Researcher: A histidine sits near the end of the target's last helix, just before a short loop with a proline in it. The target is bacterial small ribosomal subunit protein bS20, and the binder is a nanobody, numbered sequentially along its chain rather than by an antibody scheme.

Target: MAKSKSAIKRHKQSLKRRTRNRHVRSSVRSAIKEVRSALENRNTEEAGKVLSKAASVISRAGSKGVVHRKTVARKVARLSRAVHKAAPGSA

Starting nanobody: QVQLQESGGGLVQPGGSLRLSCAASGSISSFIDIGWYRQAPGKQRELVAAIVNIGGTDYADSVKGRFTISRDNAKNTVYLQMNSLKPEDTAVYYCTALSKTDYRSYWGQGTQVTVSS

A model of the two together, with the target as the first chain:
Amino acid sequence: MAKSKSAIKRHKQSLKRRTRNRHVRSSVRSAIKEVRSALENRNTEEAGKVLSKAASVISRAGSKGVVHRKTVARKVARLSRAVHKAAPGSA
Amino acid sequence: QVQLQESGGGLVQPGGSLRLSCAASGSISSFIDIGWYRQAPGKQRELVAAIVNIGGTDYADSVKGRFTISRDNAKNTVYLQMNSLKPEDTAVYYCTALSKTDYRSYWGQGTQVTVSS
């Protein structure tokens, strides 16, 4: 019994998507780690810069469908809250 | 440099509603996030709601389902719609934003919300 042409296509696309998703998730974890590291150093300006880069990485993960858009937004919002907590009244 | 101006606070009865506004001196798209914290007398500041530039929101558990944060990019304004208000919501509400141009947090002067009979 031969597999259909569409079943083979769906399998190949699934494998490709899994490989991309793993790479993208690794990038998201690395970006979050950078924000946490800057906060541990109590450098709020650096944390804000790294947060901006992390927001870009996480947003792209959402656009690629690796992370749901609401999850993307929540992760960015929570990272931003951590930065705000560390630097009340800057200026 | 960056200025945030709150408005819309006041005295309201339990179960009532208020809408807070936060007007920014520049485009709100130049912030990573913008949102609301509150501080009751003798308490620490706590998150109420935040909206990030990409449209996501985060709420304190105590206000979920009652408060809604939104924005109007054309007016450079963020709103907090507060429904079903309780005496526990009494606090000074501060607008705050994290700038993506200088990576600093900015705070408004605060607006008083009082929920009392």

What kind of evidence do we have?

Modeller: Every structure and binding effect here is predicted by computation, and none is measured in a laboratory. The starting nanobody cannot be placed reliably on the target. Each variant is compared with the incumbent, the best design so far.

Researcher: What does S105→G do in the nanobody's CDR3?

Modeller: It is predicted to bind worse, so serine stays. Neither version settles into a dependable position, which leaves no contacts to explain the difference.

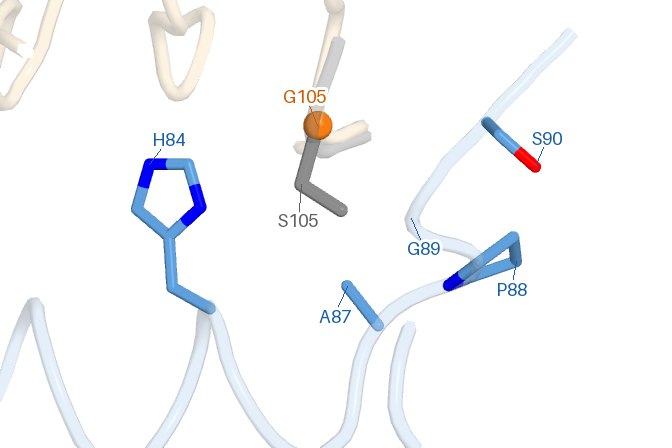
S105→G near target H84 and A87 to S90, with the old side chain gray, the new one orange and target residues blue. These views use one predicted model apiece and draw its polar contacts as dashes; a bond that most other predictions lack is treated as absent in the text.

Researcher: And G56→A, in CDR2?

Modeller: This variant is predicted to bind better and becomes the incumbent. A credible complex now appears, with the new methyl group against target A73 and V76. Alanine plausibly suits that small nonpolar patch, and it may also steady the loop.

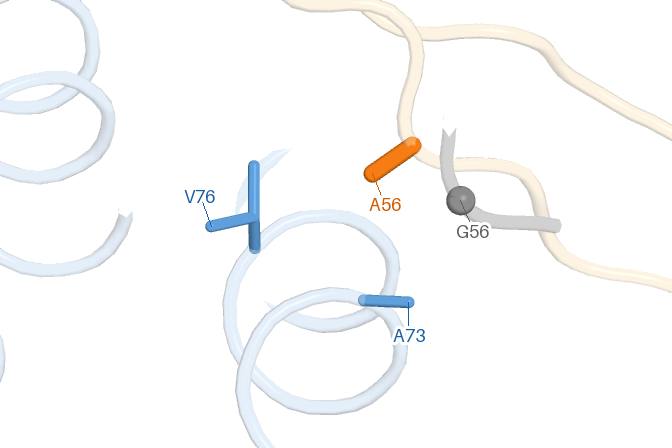
G56→A with target A73 and V76.

Researcher: How does L98→D fare in CDR3?

Modeller: It is predicted to be strongly deleterious. Leucine rests against target V83 and H84, whereas with aspartate the docking becomes uncertain. Burying a charge in place of a hydrophobic side chain is probably costly.

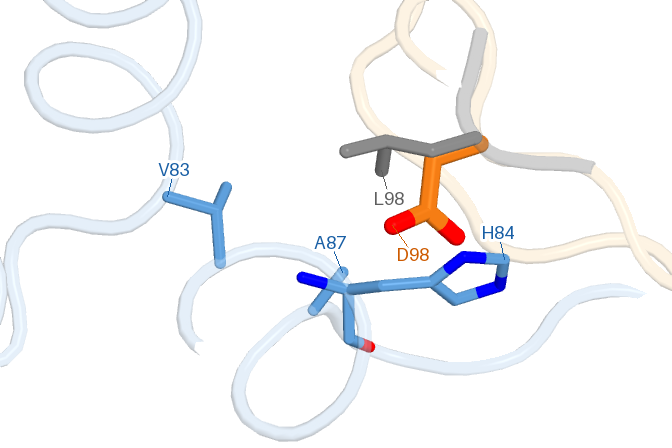
L98→D, overlaid on the earlier design's pose, with target V83, H84 and A87.

Researcher: What about Y106→F, at the end of CDR3?

Modeller: The variant is predicted to bind worse. Tyrosine lies against target S90, and phenylalanine leaves the complex ill-defined. Only the hydroxyl differs, so its polarity may help, though no hydrogen bond to the target accounts for it.

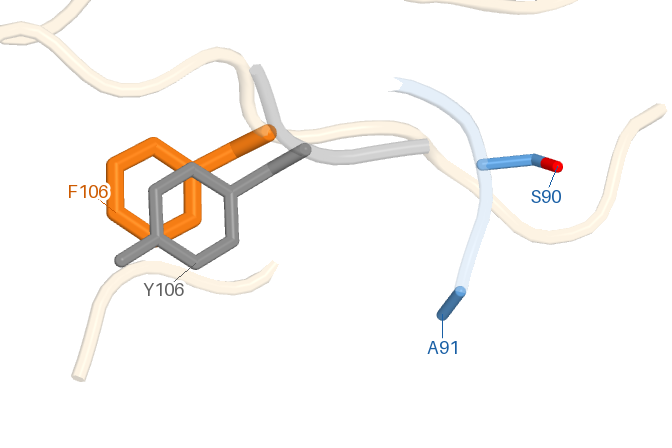
Y106→F with target S90 and A91.

Researcher: Nearby in that loop, R104→F?

Modeller: That replacement is predicted to be deleterious. Arginine hydrogen-bonds to the backbone of target G89 and touches S90. A phenyl ring cannot donate such a bond, which may be why the variant has no reliable placement.

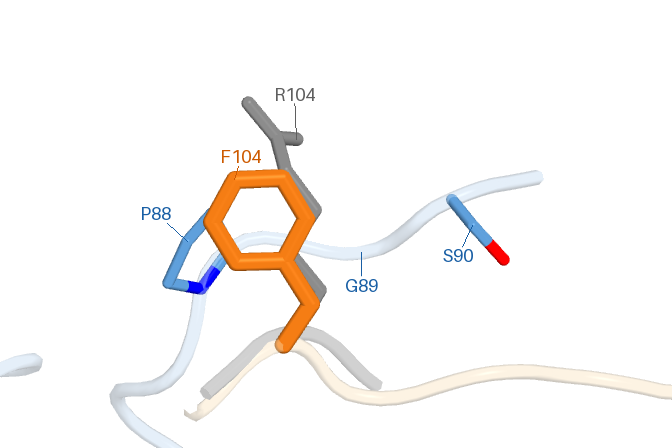
R104→F with target P88, G89 and S90.

Researcher: What happens with T96→L, at the base of CDR3?

Modeller: It is predicted to bind worse. Threonine both touches target H84 and hydrogen-bonds to it, while the leucine variant has no clear binding mode. Leucine is larger and lacks the hydroxyl, and either could matter.

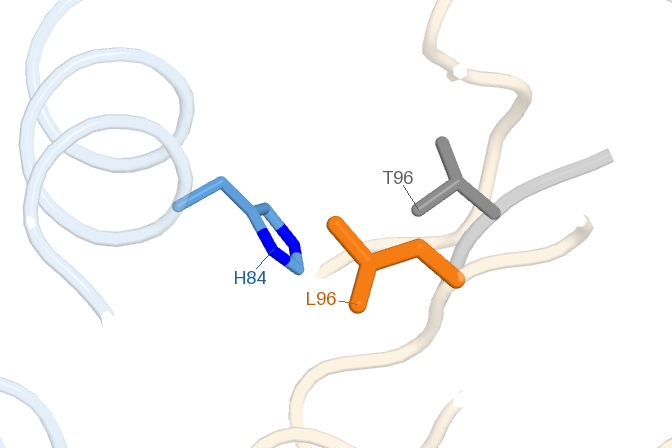
T96→L with target H84.

Researcher: Back at nanobody position 105, what does S105→A give?

Modeller: Alanine is predicted to be beneficial and is carried forward. Like serine, it makes backbone-to-backbone hydrogen bonds with target P88 and S90, and the nanobody's R104 gains contact with P88. Since this pairing needs no hydroxyl, a methyl group may simply support the loop's shape better.

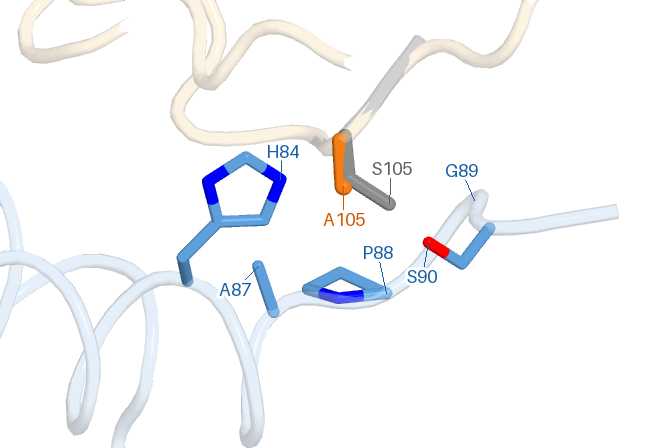
S105→A with target H84 and A87 to S90.

Researcher: And Y59→W, in CDR2?

Modeller: It is predicted to bind better, giving a new incumbent. Tyrosine has no consistent contact with the target, and tryptophan only grazes target R81. So faint a contact does not really explain the gain.

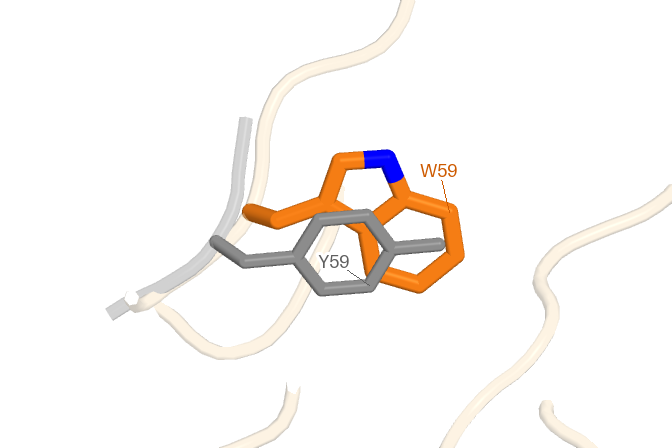
Y59→W, with no target residue near enough to be drawn.

Researcher: How does CDR3 respond to Y103→R?

Modeller: The variant is predicted to bind far worse. Tyrosine lies across target E45, G48 and K49. Arginine keeps those contacts and adds a hydrogen bond to the E45 backbone, while the nanobody's D61 gains a salt bridge with target R74. The added bonds do not explain a loss, but perhaps the flat ring fits better, or positive charge is unwelcome beside K49.

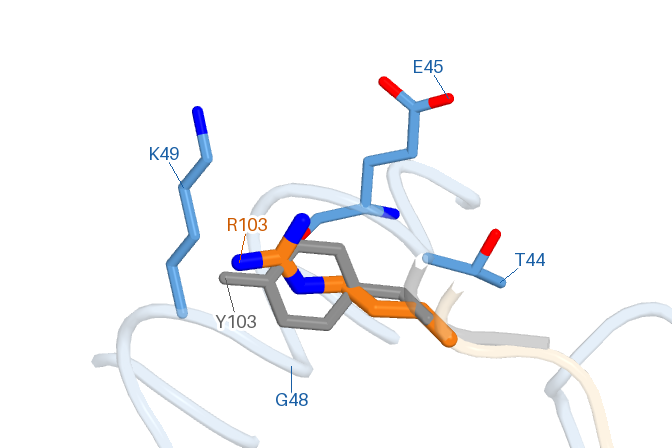
Y103→R with target T44, E45, G48 and K49.

Researcher: What about I54→E, in CDR2?

Modeller: Glutamate is predicted to be strongly deleterious. Isoleucine sits against target A55 and V76, and after the replacement the nanobody cannot be positioned with any certainty. Although the target is basic overall, this spot is nonpolar and probably a poor home for a carboxylate.

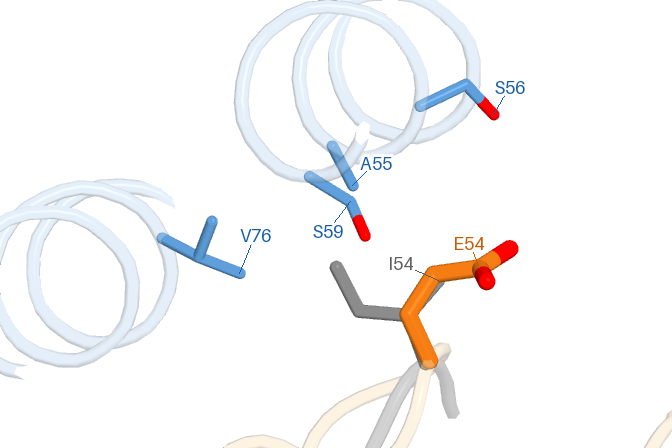
I54→E, overlaid on the earlier design's pose, with target A55, S56, S59 and V76.

Researcher: What does Y103→K do in CDR3?

Modeller: It is predicted to bind much worse. The ring's contacts with target E45, G48 and K49 give way to an uncertain complex. As with arginine, a flexible, positive chain seems a poor substitute.

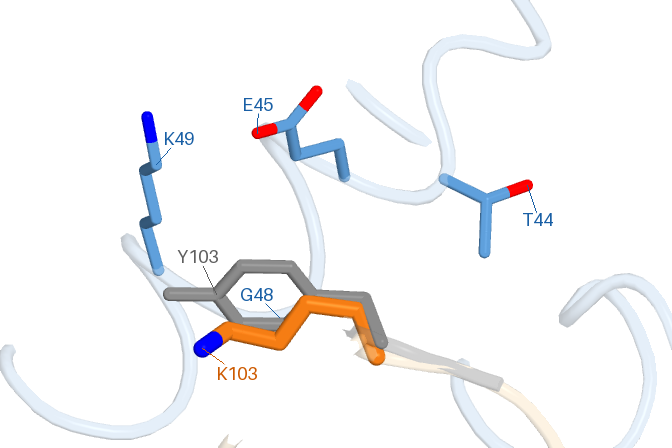
Y103→K with target T44, E45, G48 and K49.

Researcher: And A105→F, in the same loop?

Modeller: This replacement is predicted to be highly deleterious. The incumbent's alanine pairs its backbone with that of target P88, but the phenylalanine variant finds no convincing fit. A bulky ring probably keeps the backbones apart.

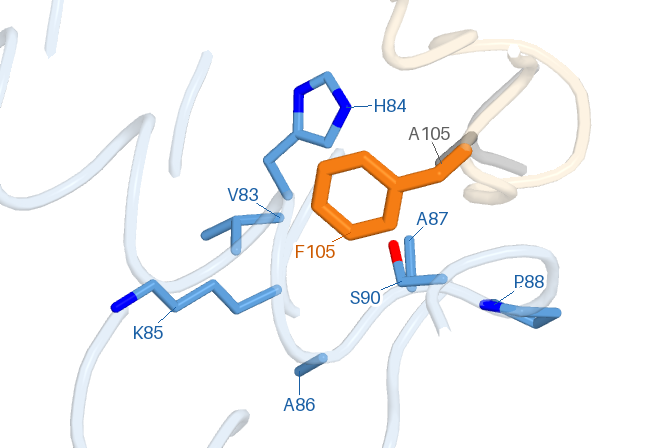
A105→F, overlaid on the earlier design's pose, with target V83 to P88 and S90.

Researcher: How does Y103→V compare?

Modeller: Valine is predicted to bind worse than tyrosine. It still touches target E45 and G48 but no longer reaches K49, so it is probably too short to cover this stretch of helix.

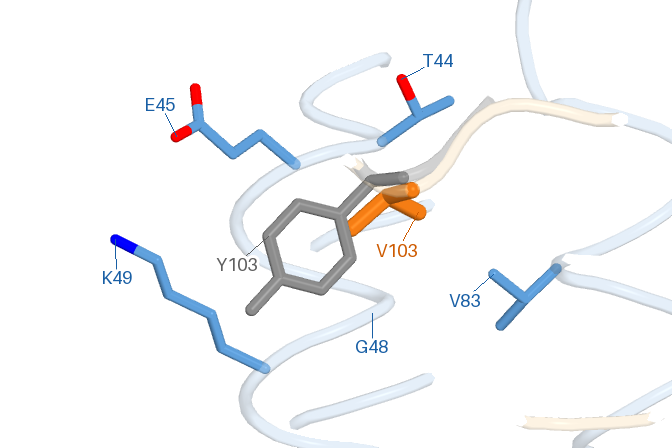
Y103→V with target T44, E45, G48, K49 and V83.

Researcher: What comes of T96→F, at the base of CDR3?

Modeller: It is predicted to bind far worse. Threonine's hydrogen bond and snug contact with target H84 are replaced by a poorly defined interface. Together with leucine, this suggests that larger nonpolar groups do not suit the position.

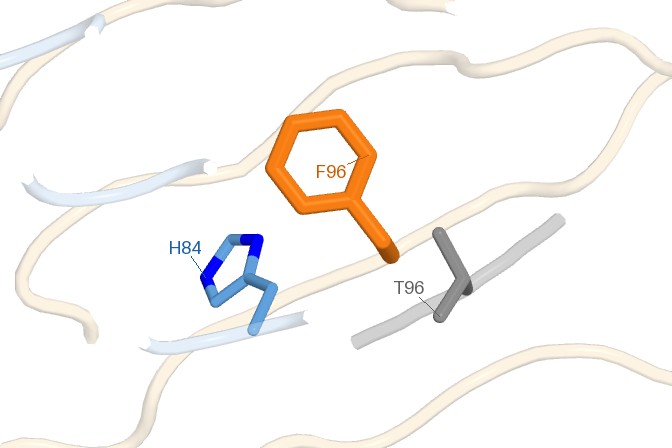
T96→F with target H84.

Researcher: And R104→M, further along CDR3?

Modeller: Methionine is predicted to be deleterious. It leans on target P88 just as arginine does, but over in CDR2 the nanobody's V52 and I54 lose touch with target V76. The local contacts do not explain this, though the whole nanobody may shift a little.

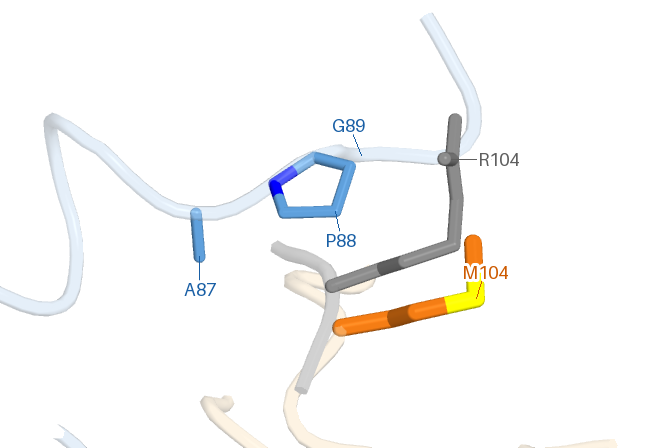
R104→M with target A87, P88 and G89.

Researcher: What does D58→Y do in CDR2?

Modeller: The variant is predicted to bind far better and takes over as incumbent. Aspartate touches target A77 and forms a salt bridge with R81. Tyrosine gives up that bridge and lies along A77, S80 and R81, while the nanobody's V52 loses contact with target V76. A broad ring against the helix seems to be worth more than the charge pair, which may gain little in competition with water.

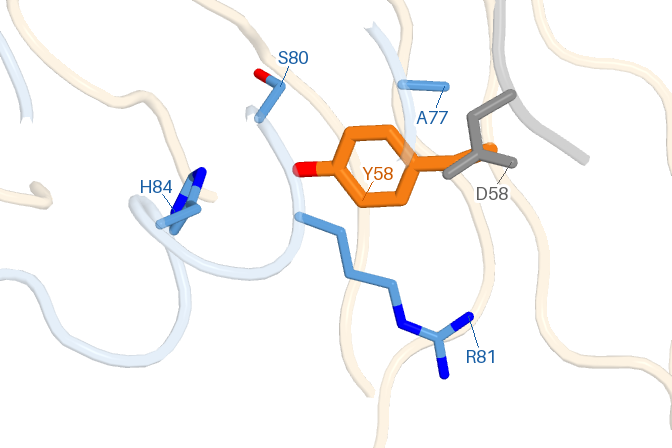
D58→Y with target A77, S80, R81 and H84.

Researcher: With that tyrosine in place, what does Y103→K do?

Modeller: Again it is predicted to bind far worse. This time the complex stays well defined, and lysine touches target E45, G48 and K49, just as tyrosine does. The contacts alone do not explain the drop, so the ring's shape or lack of charge presumably matters.

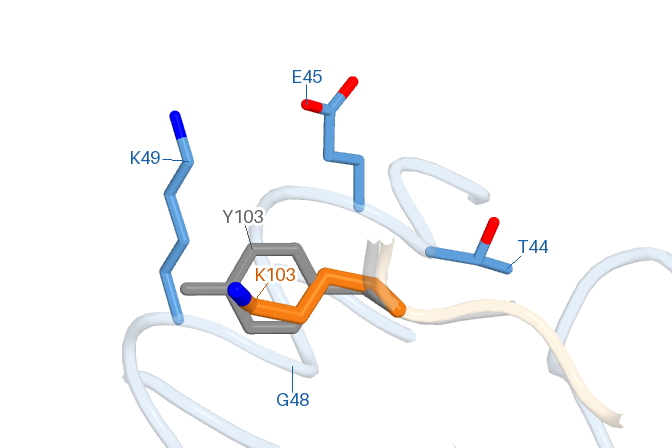
Y103→K with target T44, E45, G48 and K49.

Researcher: And V52→Y, in CDR2?

Modeller: It is predicted to be strongly deleterious. Valine touches target S80, while tyrosine spreads over V76, A77 and S80, and the nanobody's I54 gains contact with target A55. However, the nanobody's Y58 loses its hold on target S80 and R81. The new ring appears to crowd out a more valuable neighbour.

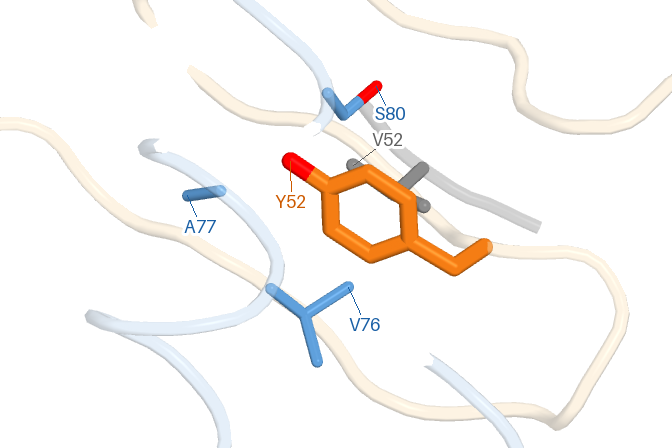
V52→Y with target V76, A77 and S80.

Researcher: Which design is best overall?

Modeller: The one carrying G56→A, D58→Y, Y59→W and S105→A. It is predicted to bind far better than the start, and its modelled interface is well defined.

Final nanobody: QVQLQESGGGLVQPGGSLRLSCAASGSISSFIDIGWYRQAPGKQRELVAAIVNIGATYWADSVKGRFTISRDNAKNTVYLQMNSLKPEDTAVYYCTALSKTDYRAYWGQGTQVTVSS

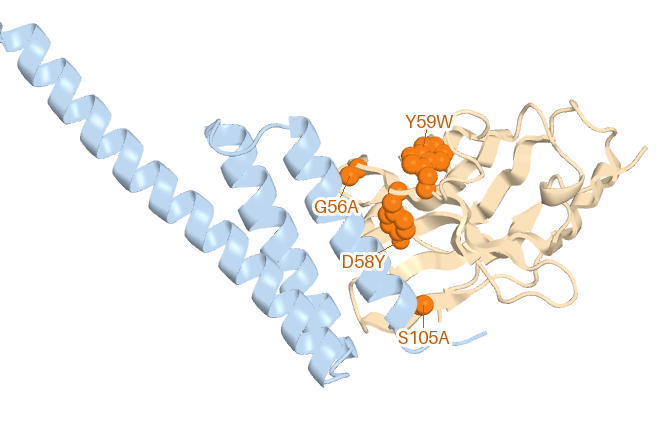
The final complex, with the target pale blue, the nanobody pale orange and the side chains that differ from the start as orange spheres.

Researcher: What does this target want from a binder?

Modeller: The predictions favor close coverage of its last helix. Target H84 takes hydrogen bonds from the nanobody's small, polar T96 and D33, with hydrophobic L98 alongside, although D33 is untested by replacement. Further along that helix, target A73 and V76 suit the nonpolar A56 and I54. The stretch from target A77 to R81 suits an aromatic Y58, with a compact V52 leaving it room. W59 is favored too, for less clear reasons, and its final modelled hydrogen bond to target R81 comes from its backbone.

On the neighbouring helix, target E45, G48 and K49 prefer the nanobody's Y103 to every alternative tried. The target's terminal loop favors backbone pairing with a small A105, flanked by R104 and Y106.

The predictions argue against acids at nanobody positions 54 and 98, bulk at 52, 96 and 105, glycine at 105, and positive or short side chains at 103. An extra hydrogen bond or salt bridge is no guarantee of better predicted binding, and a larger side chain may cost more than it adds if it displaces a neighbour.